# Two Helices Against an EVE Domain: A Residue-by-Residue Walk Through One Interface

Target, an EVE domain-containing protein from Lactobacillales: MNYWIIPSNPKFYNTKDAFKDLKVVQWQQGRTKSIEIGDIIFIYEGGENQSIIIKSEVIDKDIERHFIDDEPYYVGQQTFNAPWMTLLLIKKYPDNLITFDSLKAVGVKGNIQSPRRIDQKIITQLNL
Starting binder, a 63-residue minibinder: QIDFESLDLENFTRSEAKRVFREFFRDVDEDGADGEPSEEDRERIRRFARRIRRIYKRRFGFA

This is the structural model for those sequences.
Amino acid sequence: MNYWIIPSNPKFYNTKDAFKDLKVVQWQQGRTKSIEIGDIIFIYEGGENQSIIIKSEVIDKDIERHFIDDEPYYVGQQTFNAPWMTLLLIKKYPDNLITFDSLKAVGVKGNIQSPRRIDQKIITQLNL
Amino acid sequence: QIDFESLDLENFTRSEAKRVFREFFRDVDEDGADGEPSEEDRERIRRFARRIRRIYKRRFGFA
């Protein structure tokens, strides 16, 4: 089991609204092939918020079809490409609690612009 | 209220399956505080999601 941070851009997807109404979403995997079923995904909302908002579990991956009804939460025009992974809600975090600054303080380096594996030590230090 | 265990999923269209999936998640959430599913509810969701994907693969030839 691995832990990941994945950025979300509210200009393209209303992640908070999706997890308010649903328990699962289908997330584009992109080129990330090392994420496995059972892994934990922390979703980081960029822009003004710059904090972790969601803890989720990967319950499925390598899906060719988008079949979960989360399409209303997509914003604007964007590429909508397979493969998909299914993320199951575990926990919601308040805005400005698990901030970018707090992630840097415990050793996360650079900007969060793509999926990143994180050490379990960071999970423990931030009580994630 | 949908009885998810007795549903005849073999005859569902893609649209009907999407709707049923959404209704299942809303039904599970009705009992949860703050909208966060319990460990037991997460296991129910995993099983249902696995069942839906299995049916999609069988009917439409892909997963």

## The site and the starting design

The binding site mixes greasy and charged surface. Target strands offer Val24, Ile59, Leu88 and Ile90, with charged Glu57, Asp60, Lys91 and Lys92 among them. Beside them, a target loop carries Glu64, His66, Phe67, Ile68 and Asp69.

The binder meets this surface with two helices and the loop between them. On helix 1, Phe21 and Phe25 lie against target Val24, and Arg22 reaches target Leu22, Asp69 and Tyr73. In the loop, Glu36 and Pro37 meet the target strand around Leu89 to Lys92. On helix 2, Arg42, Ile45, Arg46 and Arg53 cover target strand residues, and Tyr56 lies against target Phe67.

Nothing here has been tested at the bench: the structures, and every effect on binding, are a model's predictions. Each mutant is built on the working design, the best found so far, and its substitutions are kept only if computed binding goes up.

## Helix 1 and the connecting loop

The first mutant has lysine in place of Arg14, arginine in place of Lys18 and alanine in place of Arg22. Computed binding stays about level, so the working design is unchanged. Lys18 had paired with target Glu71 and touched target Phe67; Arg18 instead sits near target Arg65, a like charge. Ala22 loses all of Arg22's steady contacts. Nearby, the binder's Phe25 gains target Ile68 and Val28 gains target Lys23, which may offset the losses.

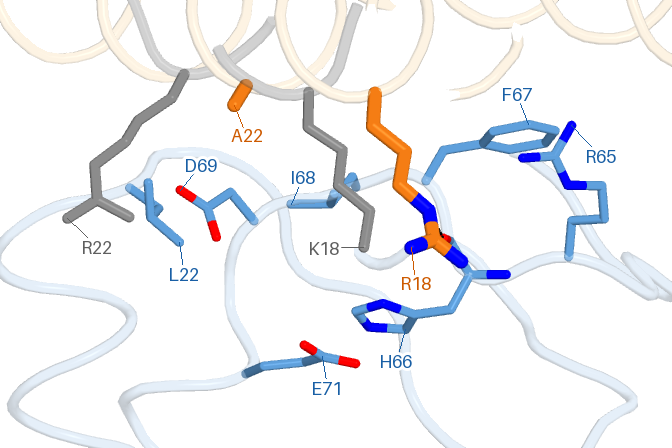
Arginine in place of Lys18 and alanine in place of Arg22 (old side chains gray, new ones orange), with target residues including Phe67, Asp69 and Glu71 in blue. Each close-up shows one of several predicted models, with close polar atoms joined by dashes; only those that persist from model to model count as bonds in the text.

Next comes glycine in place of Asp34, in the loop. Computed binding hardly moves, and Asp34 stays in the working design. Both residues only graze target Lys92, so there is probably little at this position to lose. Arg22 does drop its hydrogen bond to the backbone of target Asp69, without a visible cost.

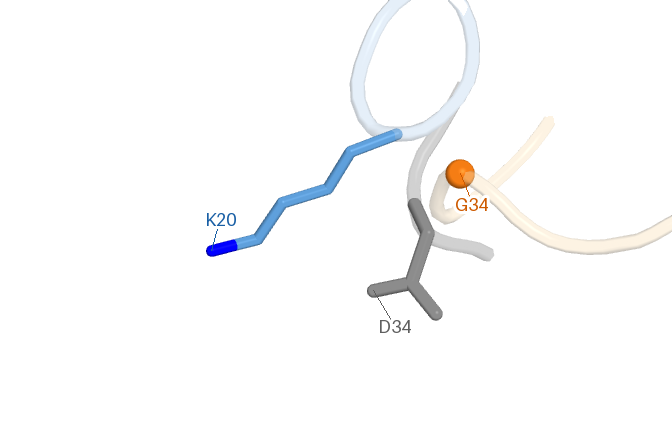
Glycine in place of Asp34, with target Lys20 drawn.

Another mutant carries methionine in place of Phe21, on helix 1. The prediction is again roughly a tie, and Phe21 stays. Phe21 touches target Val24, Phe67 and Ile68; Met21 keeps only Phe67. Methionine is also greasy, which may be why the swap is tolerated, and the binder's Phe25 picks up target Ile68.

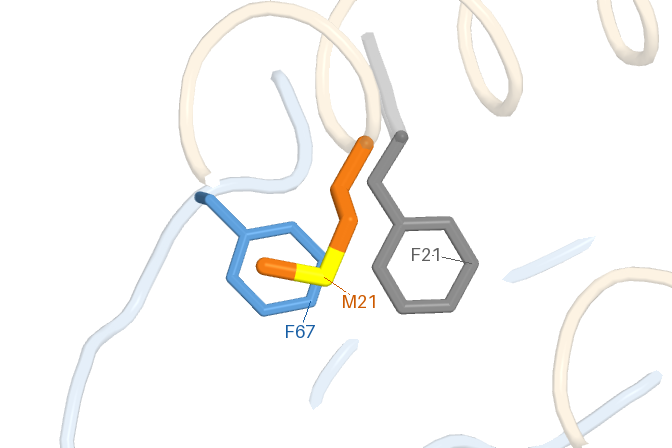
Methionine in place of Phe21, with target Phe67 drawn.

## Arg22 and the residues around it

The following mutant combines valine in place of Arg22, leucine in place of Arg46 and phenylalanine in place of Tyr56. Computed binding goes down sharply, and none of the three is kept. The model settles on no reliable pose, so there are no new contacts to read. What is at stake is clearer: Arg22 and Arg46 form salt bridges with target Asp69 and Glu57, and neither valine nor leucine can replace that charge. Which substitution does the damage can't be told from this mutant.

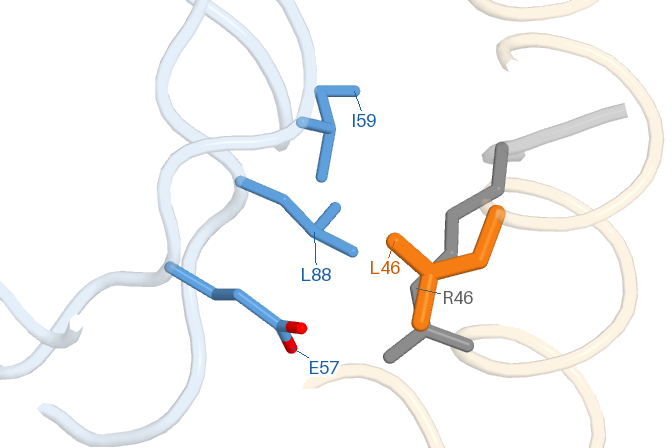
Leucine in place of Arg46, with target Glu57, Ile59 and Leu88 drawn.

Serine in place of Asp34, leucine in place of Pro37 and methionine in place of Arg53 make up the next mutant. Computed binding comes out about the same, and the working design stands. Leu37 keeps Pro37's contact with target Leu89 and adds target Lys23, along with a backbone-to-backbone hydrogen bond to Ile90. Met53 gives up a salt bridge with target Asp60 but touches target Ile63 and Phe67. Greasy contact may be making up for lost charge pairing here.

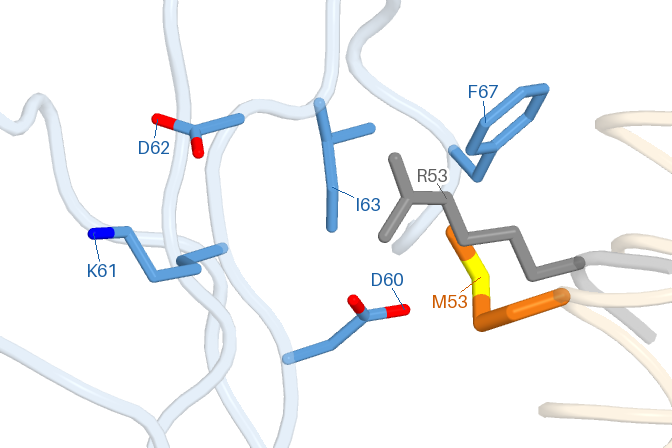
Methionine in place of Arg53, with target Asp60, Lys61, Asp62, Ile63 and Phe67 drawn.

Then histidine replaces Arg22, isoleucine replaces Arg42 and methionine replaces Phe62. Computed binding falls a long way, and all three are dropped. Arg42, on helix 2, had lain against target Leu88 and Ile90, while Phe62, near the binder's tail, had only brushed target Arg65. With no dependable pose for the mutant, the contacts can't say why it fails or which change matters most.

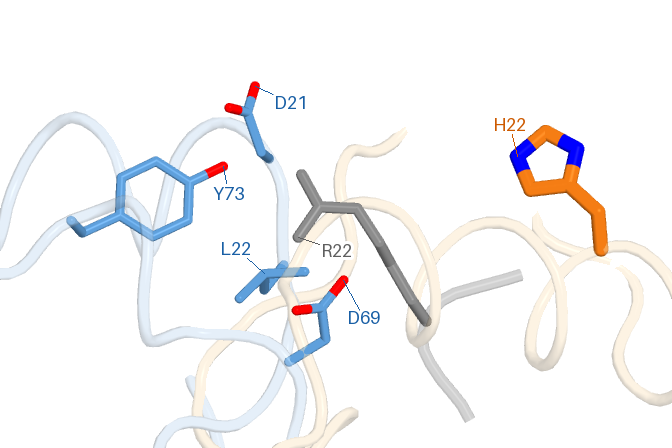
Histidine in place of Arg22, with target Asp21, Leu22, Asp69 and Tyr73 drawn.

Position 22 changes once more, to phenylalanine, together with aspartate in place of Phe25 and glutamate in place of Pro37. This mutant also drops far below the working design, which is kept. Again no pose can be trusted. One plausible factor is Asp25: it puts a charge where Phe25 had packed against greasy target Val24. The other two substitutions could contribute just as well.

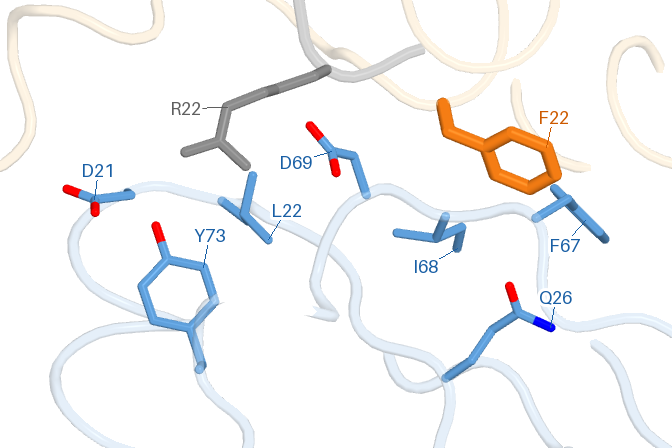
Phenylalanine in place of Arg22, with target residues including Leu22, Phe67, Asp69 and Tyr73 drawn.

## Helix 2 and the binder's tail

Phenylalanine in place of Tyr56 is now tried alone. Computed binding is essentially unchanged, and Tyr56 stays. The tyrosine touches target Phe67, while Phe56 has no steady contact, so this spot seems to add little. It also makes Phe56 an unlikely sole cause of the earlier collapse alongside Val22 and Leu46.

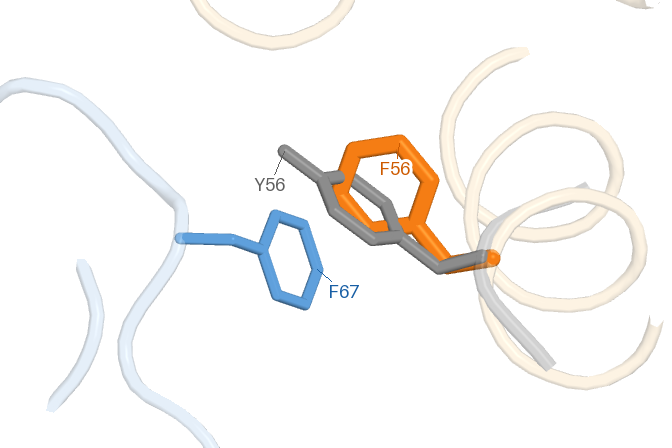
Phenylalanine in place of Tyr56, with target Phe67 drawn.

The next mutant has tryptophan in place of Arg46 and tyrosine in place of Phe62. Computed binding goes down, and the working design keeps both original residues. Trp46 touches target Ile37 and Ile59 but loses Arg46's salt bridge with target Glu57. Tyr62, meanwhile, gains hydrogen bonds to the backbone of target Asp62 and Ile63. The new contacts evidently don't compensate, and the lost charge pair at position 46 is a likely reason.

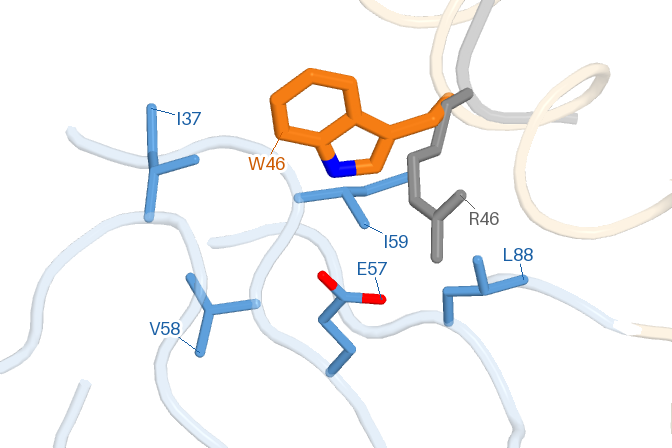
Tryptophan in place of Arg46, with target Ile37, Glu57, Val58, Ile59 and Leu88 drawn.

## The target's Leu22–Val24 edge

Leucine in place of Phe25, on helix 1, is paired with valine in place of Ala49, on helix 2. Computed binding goes up, and both substitutions join the working design. Leu25 keeps Phe25's contact with target Val24 and adds target Leu22. Val49 packs against target Ile59, which Ala49 only grazed. Better-fitting greasy contact is a reasonable explanation, though the two changes can't be separated.

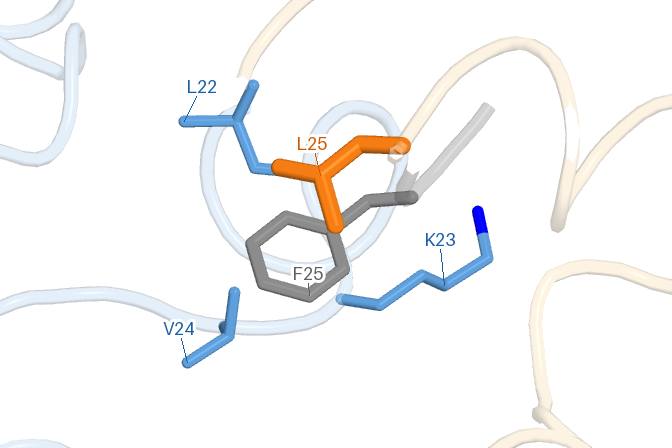
Leucine in place of Phe25, with target Leu22, Lys23 and Val24 drawn.

Asparagine in place of Asp29, near the end of helix 1, comes by itself. Computed binding goes up again, and Asn29 is carried forward. Asp29 had a salt bridge with target Lys23; Asn29 instead hydrogen-bonds to that residue's backbone and packs on target Leu22. A neutral polar side chain may suit this edge better than a charged one. The gain comes even though Arg22 loses its salt bridge with target Asp69.

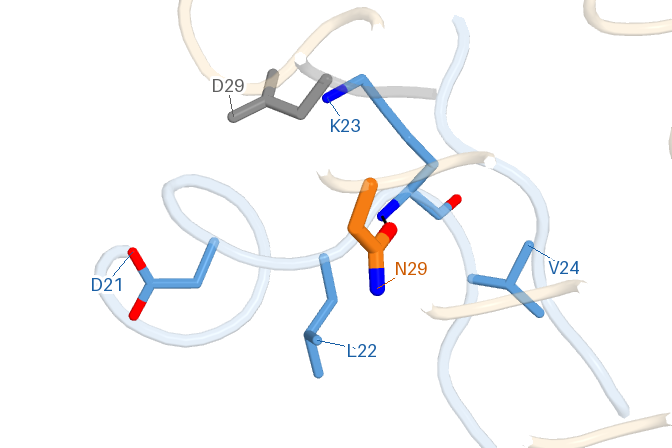
Asparagine in place of Asp29, with target Asp21, Leu22, Lys23 and Val24 drawn.

## The target's Asp60–Ile68 stretch

Three substitutions follow together: tyrosine in place of Phe21, isoleucine in place of Arg26 and glutamine in place of Ala63. Computed binding rises, and all three enter the working design. Phe21 had touched target Phe67; Tyr21 hydrogen-bonds to target Asp60 and packs on His66. Ile26 covers target Ile68, where Arg26 had no steady contact. Gln63, by contrast, loses a backbone hydrogen bond with target Glu64 and makes only light contact. The gain more likely comes from positions 21 and 26, but no mutant isolates them.

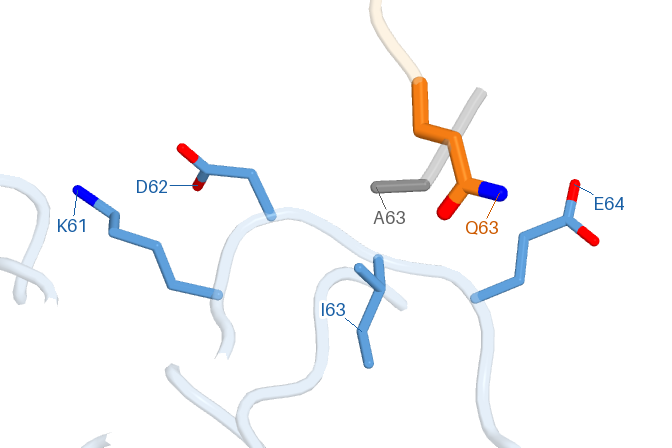
Glutamine in place of Ala63, with target Lys61, Asp62, Ile63 and Glu64 drawn.

The mutant after that carries glutamate in place of Lys18, arginine in place of Val28 and serine in place of Arg46. Computed binding goes down, and the working design stays put. Glu18 swaps a salt bridge with target Glu64 for one with target Arg65, so charge is still matched there. Arg28 gives up Val28's packing on target Val24 and sits near target Lys23, a like charge. Ser46 is too short and uncharged to hold target Glu57. Losses at 28 and 46 probably both count, in unknown shares.

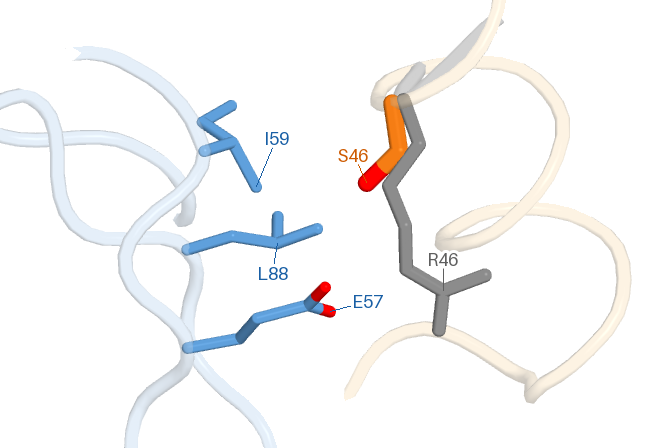
Serine in place of Arg46, with target Glu57, Ile59 and Leu88 drawn.

## Positions 21 and 25, with their neighbours

Phenylalanine in place of Tyr21, arginine in place of Ile26 and proline in place of Arg53 are combined next. Computed binding goes down sharply, and the working design is untouched. The binder shifts on the target. Phe21 returns to target Phe67 and loses the hydrogen bond to Asp60; Arg26 gains a salt bridge with target Asp69 but gives up Ile68. Pro53 loses Arg53's salt bridge with target Asp60, and since proline tends to disrupt helices, it is a strong suspect.

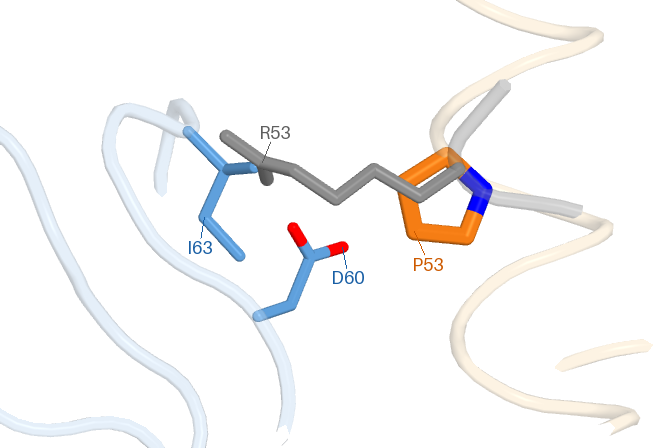
Proline in place of Arg53, with target Asp60 and Ile63 drawn.

In another combination, phenylalanine replaces Tyr21, valine replaces Leu25 and leucine replaces Gln63. Computed binding again falls far, and nothing is kept. The hydrogen bond to target Asp60 disappears once more. Val25 keeps target Ile68 but loses Val24 and His66, perhaps because its side chain is smaller. Leu63 does gain target Ile63, which is not enough to rescue the mutant.

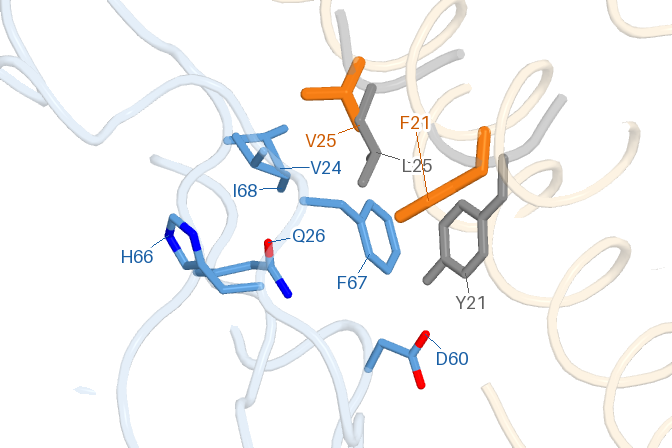
Valine in place of Leu25 and phenylalanine in place of Tyr21, with target residues including Val24, Asp60, His66 and Ile68 drawn.

Arginine in place of Tyr21 and phenylalanine in place of Leu25 form the next pair. Computed binding goes down, so Tyr21 and Leu25 remain. The pose shifts here too. Arg21 finds no steady partner, and Phe25 touches target Leu22 instead of Val24, His66 and Ile68. The bulkier ring may fit less well at position 25, though the two effects are entangled.

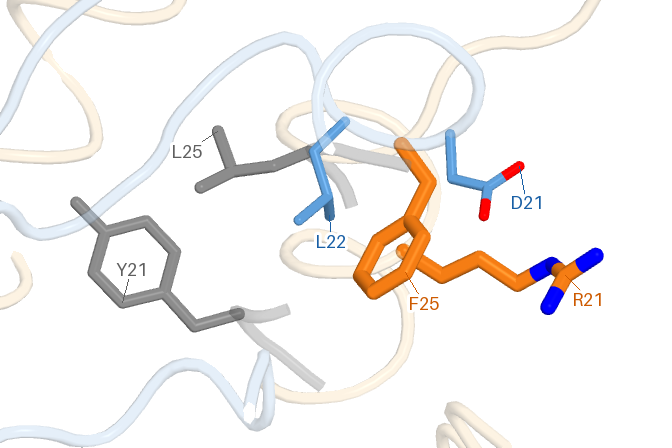
Phenylalanine in place of Leu25 and arginine in place of Tyr21, with target Asp21 and Leu22 drawn.

## The loop and the start of helix 2

Alanine in place of Gly32 and lysine in place of Arg42 are tested together. Computed binding stays about where it was, and neither is adopted. Ala32, like Gly32, only skims target Lys23. Lys42 keeps target Leu88 but loses Ile90. Lysine preserves the positive charge and much of the length, which may be why so little changes.

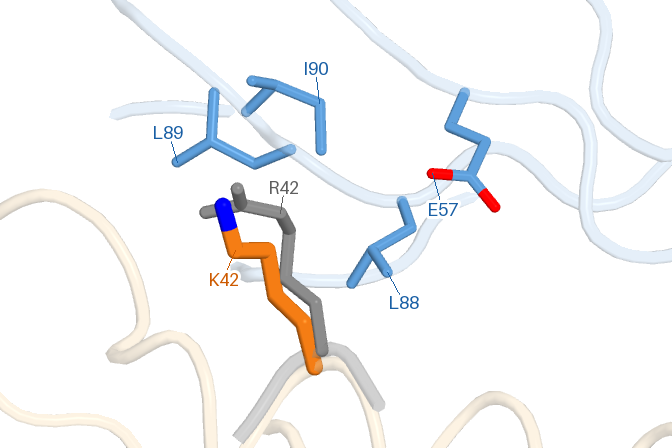
Lysine in place of Arg42, with target Glu57, Leu88, Leu89 and Ile90 drawn.

## The final design

The best design carries Tyr21, Leu25, Ile26, Asn29, Val49 and Gln63. Its computed binding is far above that of the starting binder, and its predicted pose is a confident one.

Final binder: QIDFESLDLENFTRSEAKRVYREFLIDVNEDGADGEPSEEDRERIRRFVRRIRRIYKRRFGFQ

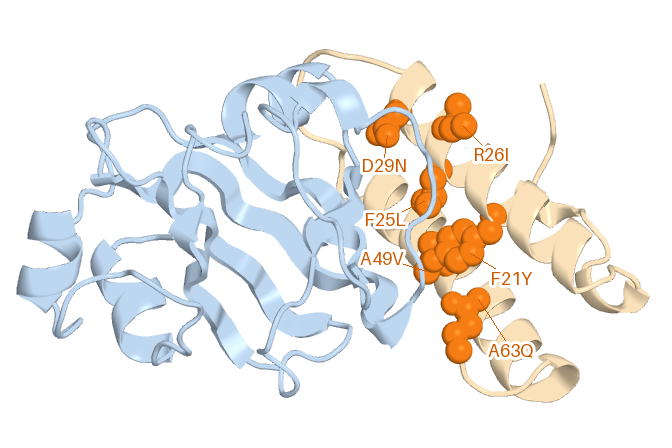
The whole final complex, target in pale blue and binder in pale orange, with the side chains that differ from the start shown as orange spheres.

## What this target wants from a binder

The predictions favor a greasy helix 1 face with a few well-placed polar groups. Position 25 looks best as leucine: phenylalanine, valine and aspartate all appear in weaker designs, though always alongside other changes. Isoleucine at 26 covers target Ile68, and valine at 28 packs beside target Val24. Tyrosine at 21 can pack on target His66 and hydrogen-bond to target Asp60. The clearest single lesson is at 29, where asparagine alone improves on aspartate.

On helix 2, arginine at 46 is worth keeping to pair with target Glu57: leucine, tryptophan and serine each appear in mutants that lose ground, never alone. Valine at 49 adds greasy contact with target Ile59. Arginine at 53 pairs with target Asp60; methionine there is tolerated in one combination, while proline belongs to a mutant that fails badly. At 42, lysine looks like an acceptable stand-in for arginine.

Some positions leave more freedom. Changes at 34 and 56 barely matter in the predictions. Position 22 remains unsettled: alanine sits in a mutant that holds level, while valine, histidine and phenylalanine sit in ones that collapse.

What to avoid is a charge facing the greasy patch around target Val24, a positive side chain beside target Lys23, proline within helix 2, and the loss of arginine opposite target Glu57.